The target was the NadR/Ttd14 AAA domain-containing protein from Flavobacteriales.

Target sequence: MAKKAYYILTGPPSSGKTALINYFQHLGYTCFDEMARAIIKENKKNNINCFPWNNIKEFSHQVFLRSVDLFVAEPSNSLCFLDRSIVDLIAYLDLAKIKRNPLYVKTIKDISYNKKVFFLPFWDKIYLNDNERIETKQQALLIEKHLLLVYRELGFDLVVVPKLKLEKRADFILKEIQ

Starting binder sequence: MKLSDKNFKDYKKLAKKLGKKAAKQILDHARKKGSTKKEFKELAKFVLKVHERHPNWSPDLYSVAGKRFLEKQ

Here is the predicted structure of the unmutated complex.
Amino acid sequence: MAKKAYYILTGPPSSGKTALINYFQHLGYTCFDEMARAIIKENKKNNINCFPWNNIKEFSHQVFLRSVDLFVAEPSNSLCFLDRSIVDLIAYLDLAKIKRNPLYVKTIKDISYNKKVFFLPFWDKIYLNDNERIETKQQALLIEKHLLLVYRELGFDLVVVPKLKLEKRADFILKEIQ
Amino acid sequence: MKLSDKNFKDYKKLAKKLGKKAAKQILDHARKKGSTKKEFKELAKFVLKVHERHPNWSPDLYSVAGKRFLEKQ
Repeated sequence: MAKKAYYILTGPPSSGKTALINYFQHLGYTCFDEMARAIIKENKKNNINCFPWNNIKEFSHQVFLRSVDLFVAEPSNSLCFLDRSIVDLIAYLDLAKIKRNPLYVKTIKDISYNKKVFFLPFWDKIYLNDNERIETKQQALLIEKHLLLVYRELGFDLVVVPKLKLEKRADFILKEIQ
Repeated sequence: MKLSDKNFKDYKKLAKKLGKKAAKQILDHARKKGSTKKEFKELAKFVLKVHERHPNWSPDLYSVAGKRFLEKQ
């Protein structure tokens, strides 16, 4: 009935995605945080030994399951921003040279992601200013390459978000949704 | 845990709406968890609600939703 209102924000590390998601939350939009980050934090707290670096297949499946939960609930008819998607999960598996799970691809076709996806490119300024970065520039650029390839392969319409001040990035996205 | 004959009514309803493969997977999830008769009834009710909201999902996805419901109980 309602138009597909779940818009994906994606991009490599050092793209300003987290700040932009937080900004939309402050403006009152419904936003869903990156599932992988939340699961890592929860698993550390609960002493569950399942992380991307030691059990990527099971960790990826946990990310997938949490992503599905979003659509099992009765989703809002209003605009929602997603910090990554199941498509990102496929890109990370490809990067790790792990065979894709056919269930993940099927699920992307079943669920109601908007085809317009906002891509935040790698940004040297953000990279250089982040002392807590765990990925190297080379790793971030490789992630960026795989994200672009998989989103395009699966038929999404990637809209590159320009490297602008936070408020201007948000304005750009809101105009594109119109 | 062993499911009763009354759970066959719930199972048959799942199979009619979702297909036999998904219904079997959902039943197997409940058996592996040791679900009671009442718990299986609530599982079936939940999954049928998911189907009502998303009637065109692949059968495998209803099975995933059912497993998640059990894990959260």

All structures and binding effects described here are computed estimates that experiments would still have to confirm.

The first trial, R68A in helix 4 of the binder, scored below the starting design. The arginine had lain against target L65 and formed a salt bridge with target D69, although it also sat near the like-charged target R66. Alanine kept only the L65 contact. New contacts elsewhere, from binder R53, W57 and K67, apparently did not make up for the shortened side chain, and the starting design remained the incumbent.

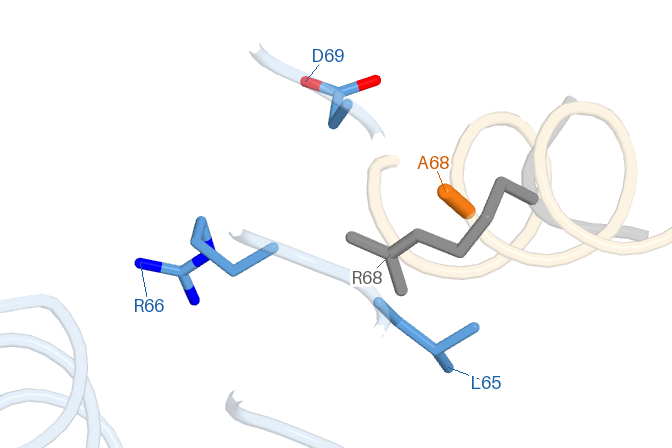
R68A beside target L65, R66 and D69, with the old side chain in gray, the new one in orange and target residues in blue. These views use one predicted model apiece and draw its polar contacts as dashes; the discussion ignores those that don't recur across predictions.

With R68H, the modelled interface deteriorated sharply. The binder could no longer be placed on the target with confidence, so no new contacts could be assigned. A short, mostly neutral ring may have been a poor match for the surface that arginine covered between target L65 and D69, but this was only an inference.

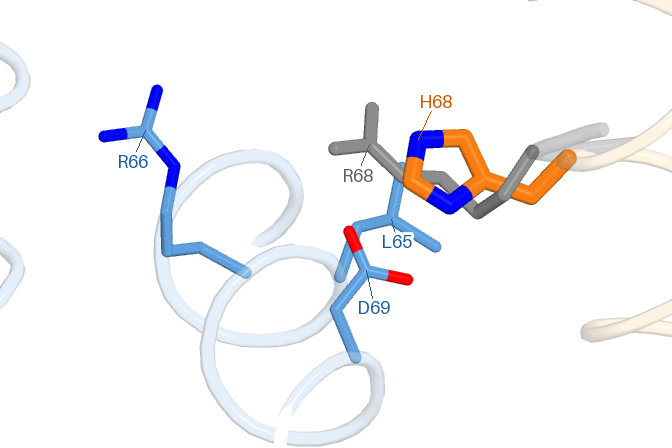
R68H with target L65, R66 and D69.

H29K, in binder helix 2, left the score essentially unchanged. Neither histidine nor lysine made lasting contact with the target, consistent with a position outside the interface. The substitution was not kept.

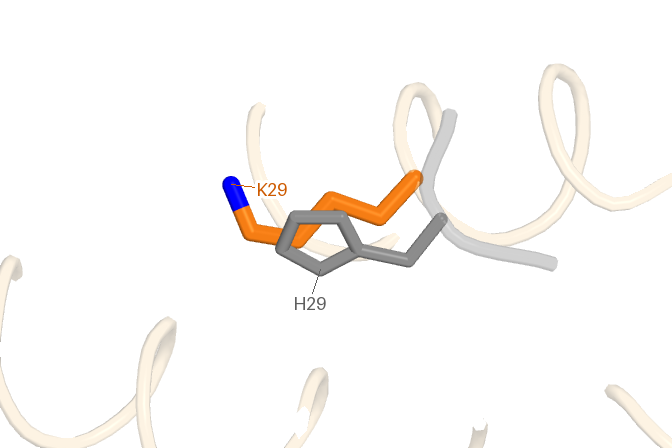
H29K, with no target residue near enough to be drawn.

R68E was far inferior by the score and gave no reliable bound arrangement. Glutamate reversed the charge of a side chain that had paired with target D69. Repulsion between the two carboxylates was a plausible cause, and the nearby positive charge of target R66 evidently offered no rescue.

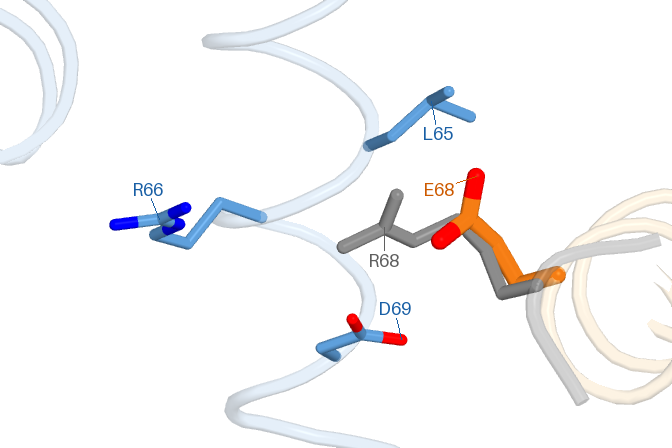
R68E with target L65, R66 and D69.

R68Q scored below the incumbent. Glutamine still rested against target L65, and it both contacted and hydrogen-bonded to target D69, while binder W57 gained a hydrogen bond to the backbone of target D110. A neutral polar group thus reached the same partners as arginine, but appeared to be a weaker substitute for the charged pair.

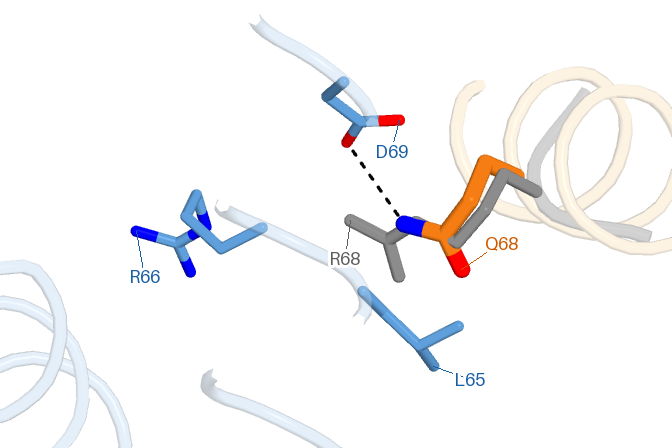
R68Q with target L65, R66 and D69.

D60K, in binder helix 4, scored about level with the incumbent. The salt bridge from aspartate to target K106 was lost, and the lysine lay against target L103 instead. Binder W57 again gained its bond to the target D110 backbone. Either the salt bridge contributed little or the new contacts offset its loss, and D60 was retained.

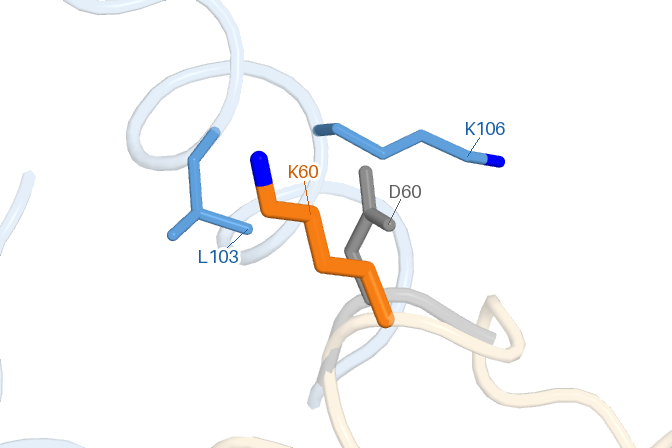
D60K with target L103 and K106.

The modelled interface deteriorated with E71L, also in binder helix 4. Glutamate had only grazed target L65, and leucine made no persistent target contact, so the added hydrophobic surface found no partner. The bond from binder W57 to target D110 appeared here too. These small contact changes did not explain the decline.

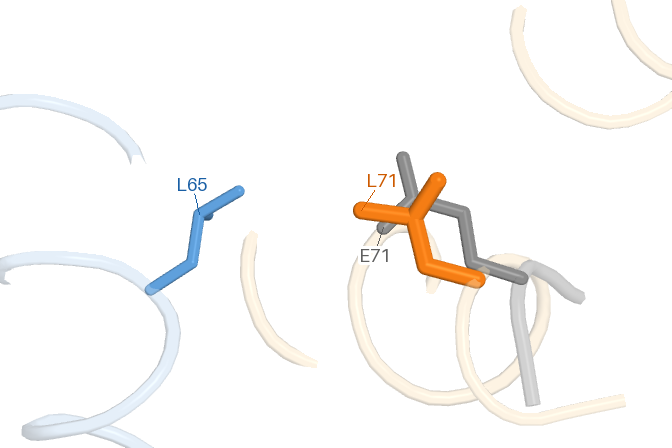
E71L with target L65.

H54I, in the loop following binder helix 3, was inferior by the score. Histidine had donated a hydrogen bond to the backbone of target F71, whereas isoleucine, which has no polar side-chain group, merely brushed that residue. The result suggested that this site needed a partner for the exposed target backbone more than it needed hydrophobic bulk.

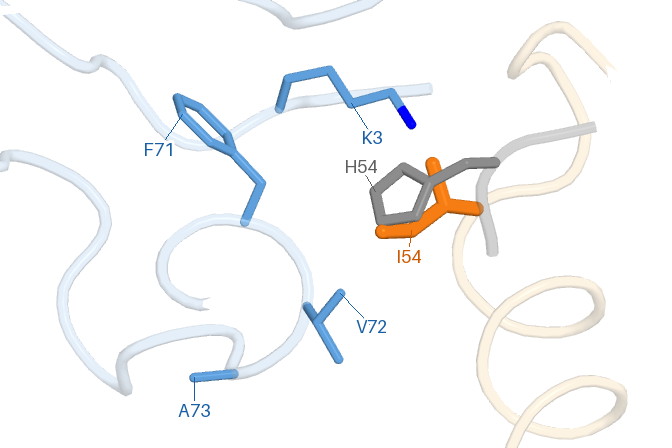
H54I with target K3, F71, V72 and A73.

R68S also scored below the incumbent, which was still the starting design. Serine formed a hydrogen bond to target D69 but gave up both the salt bridge and the contact with target L65. As with glutamine, a hydrogen bond to D69 was not enough, and the small side chain probably left the neighbouring nonpolar surface poorly covered.

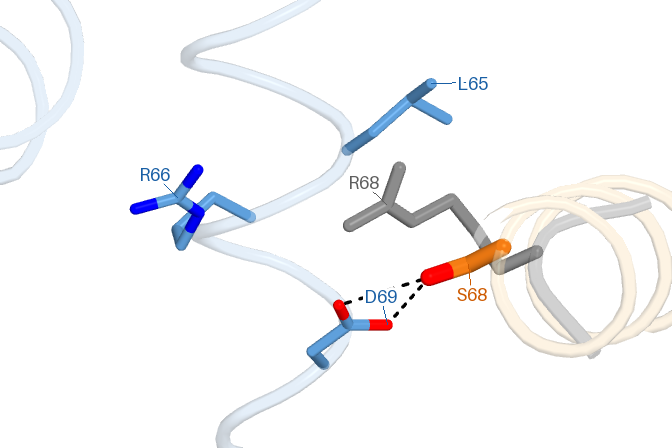
R68S with target L65, R66 and D69.

With R53F, in binder helix 3, the modelled interface improved. Arginine had hydrogen-bonded to the backbone of target V72 and leaned on target E74. Phenylalanine gave up that bond and lay across the target loop formed by A73, E74 and P75. Next to it, binder H54 gained a hydrogen bond to the backbone of target A73 and a contact with target P75. The flat ring probably suited the alanine and proline surfaces and helped seat the histidine. This design became the incumbent.

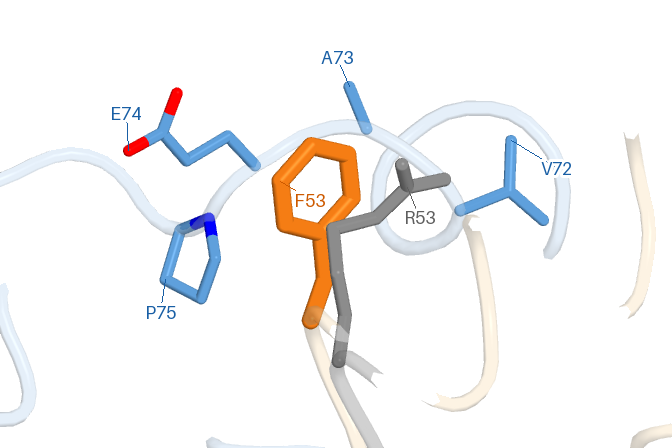
R53F with target V72, A73, E74 and P75.

K72F, near the end of binder helix 4, was inferior to the new incumbent by the score. Lysine had formed a salt bridge with target D69, and phenylalanine made only marginal contact with that residue. An aromatic ring offered nothing to the carboxylate and found no other surface to cover, which likely accounted for the loss.

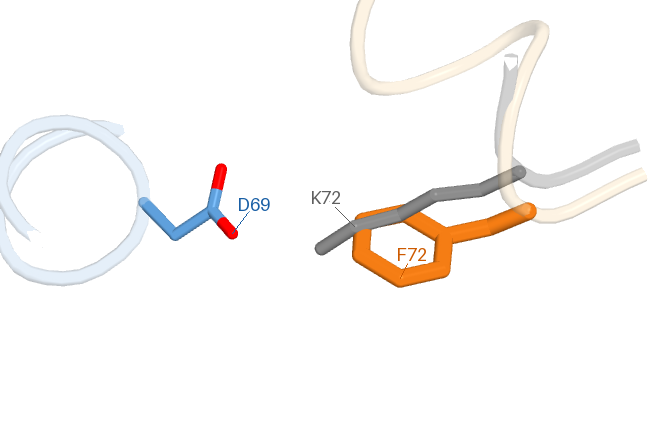
K72F with target D69.

A65V, in binder helix 4, scored above the incumbent. Alanine had scarcely reached target V72, while the two additional methyl groups of valine brought it into full contact. Binder W57 lost its own contact with that target valine, but a closer fit between the two aliphatic side chains appeared to outweigh this. A65V was carried forward with R53F.

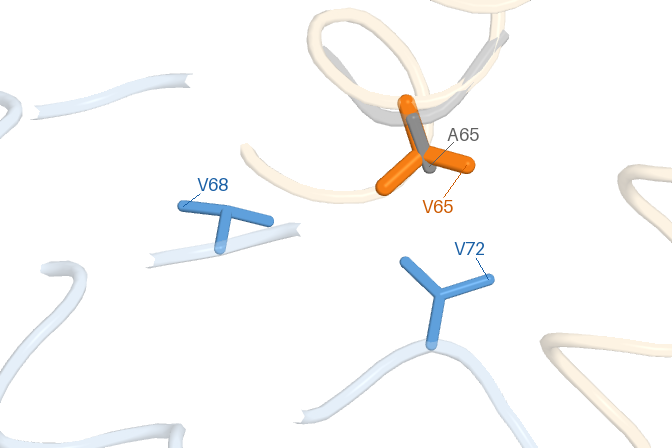
A65V with target V68 and V72.

R68I was superior by the score and joined R53F and A65V in the incumbent. Isoleucine kept the contacts with target L65 and D69 and added one with target V68, while the salt bridge to D69 and the like-charge approach to target R66 both disappeared. The surrounding contacts also shifted: binder V50 and H54 took over from binder F46 and V65 against target V72, and binder V64 picked up a contact with target F64.

A positive charge was therefore not required at binder position 68. A branched hydrophobic side chain probably covered the target's L65 and V68 patch better than the small or polar replacements had. Those replacements were tested before R53F and A65V were present, however, so the comparison was indirect.

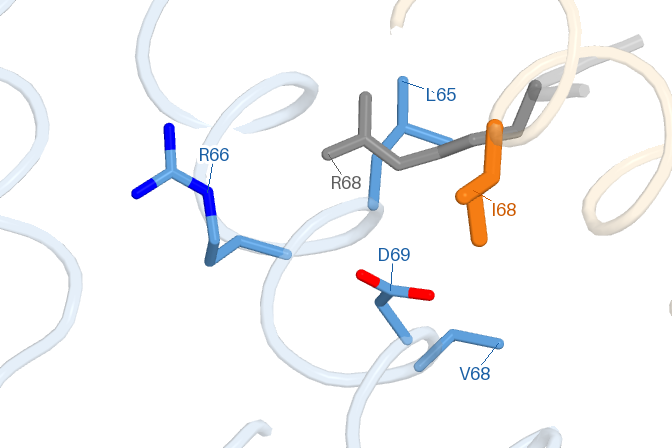
R68I with target L65, R66, V68 and D69.

D60E made no appreciable difference to the score. Glutamate preserved the salt bridge with target K106, and its longer side chain also lay against that lysine. Together with D60K, this indicated that binder position 60 tolerated changes in both length and charge. The incumbent kept aspartate.

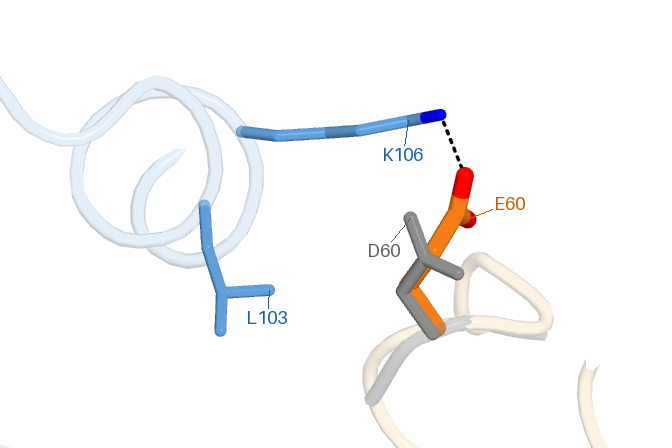
D60E with target L103 and K106.

S4G, in a loop near the binder's N terminus, scored on a par with the incumbent. Neither residue engaged the target in any sustained way, and the extra backbone freedom of glycine had no evident effect. It was not adopted.

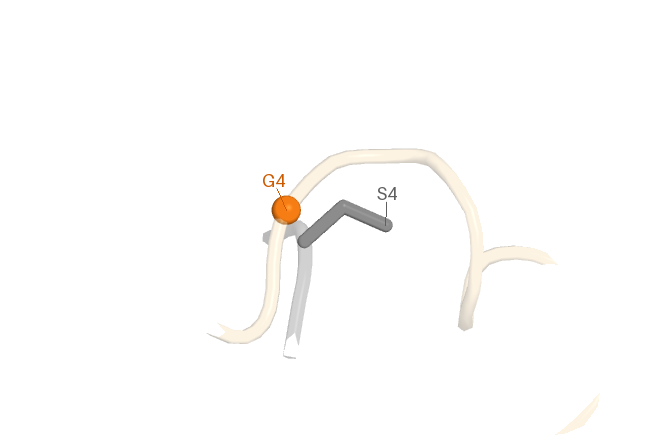
S4G, with no target residue near enough to be drawn.

H54F scored far below the incumbent, and the position of the binder became uncertain. Histidine had by then been hydrogen-bonding to the backbone of target F71 and A73 while resting against target V72 and P75. Phenylalanine retained a flat ring but lacked the nitrogens needed for those bonds. Read alongside H54I, this pointed to hydrogen bonding as the important property at this position, although larger ring size may also have contributed.

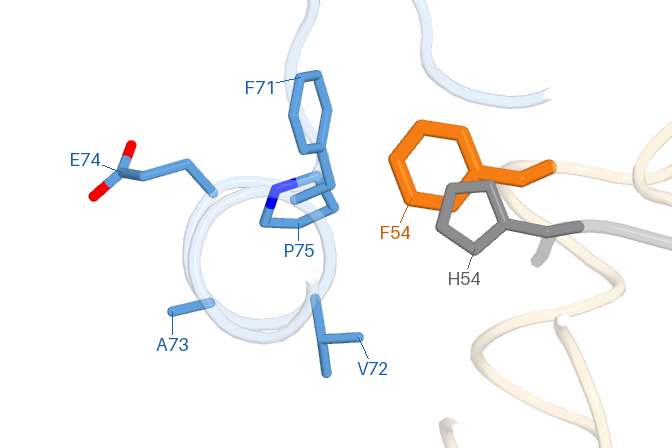
H54F with target F71, V72, A73, E74 and P75.

With F53R, which restored the starting residue, the modelled interface deteriorated greatly. Arginine recovered its hydrogen bond to the backbone of target V72 but lost the ring's coverage of target A73, E74 and P75. Binder H54 lost its bond to target A73, and binder F46 and V65 replaced binder V50 and H54 against target V72. The drop was larger than the earlier gain from R53F, suggesting that the later arrangement had come to depend on the phenylalanine. F53 was retained.

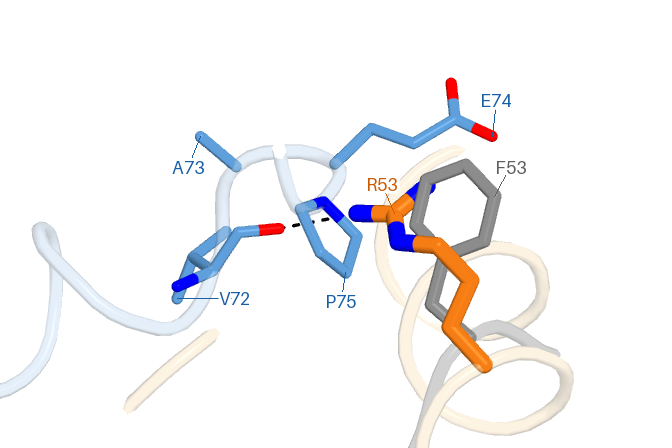
F53R with target V72, A73, E74 and P75.

The best design overall carried R53F, A65V and R68I. It scored far above the starting design, and its interface was predicted with confidence.

Final binder sequence: MKLSDKNFKDYKKLAKKLGKKAAKQILDHARKKGSTKKEFKELAKFVLKVHEFHPNWSPDLYSVVGKIFLEKQ

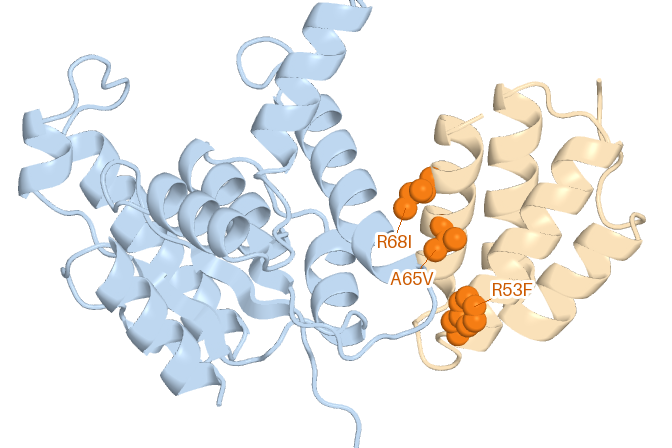
The whole final complex, with the target in pale blue, the binder in pale orange and side chains that differ from the start as orange spheres.

Taken together, the predictions favored hydrophobic coverage of the target helix from F64 to V72 and of the loop after it, supported by specific polar contacts. The preferred binder residues were an aromatic ring at 53 over target A73 to P75, a histidine at 54 bonding to the backbone of target F71 and A73, and a branched aliphatic side chain at 68 against target L65 and V68. Valine was favored over alanine at binder position 65, although its contact with target V72 did not persist in the best design. At binder position 72, a lysine paired with target D69 was preferred to an aromatic ring.

The rest of the modelled interface rested largely on residues that were never varied, so their roles were inferred from contacts alone. Binder V50 covered target V72, binder W57 lay against target F71, D110 and I111, and both W57 and binder S58 hydrogen-bonded to target D110. Binder L61 and V64 together covered target F64, V68, L103 and T107, and binder K67 lay against target L65. Binder positions 4, 29 and 60 tolerated the substitutions tried.

The predictions disfavored a return to arginine at binder position 53, nonpolar replacements for binder H54, and small, neutral polar or acidic residues at binder position 68, especially histidine and glutamate. They also argued against placing hydrophobic side chains at binder positions 71 and 72, where these found almost no target surface to cover.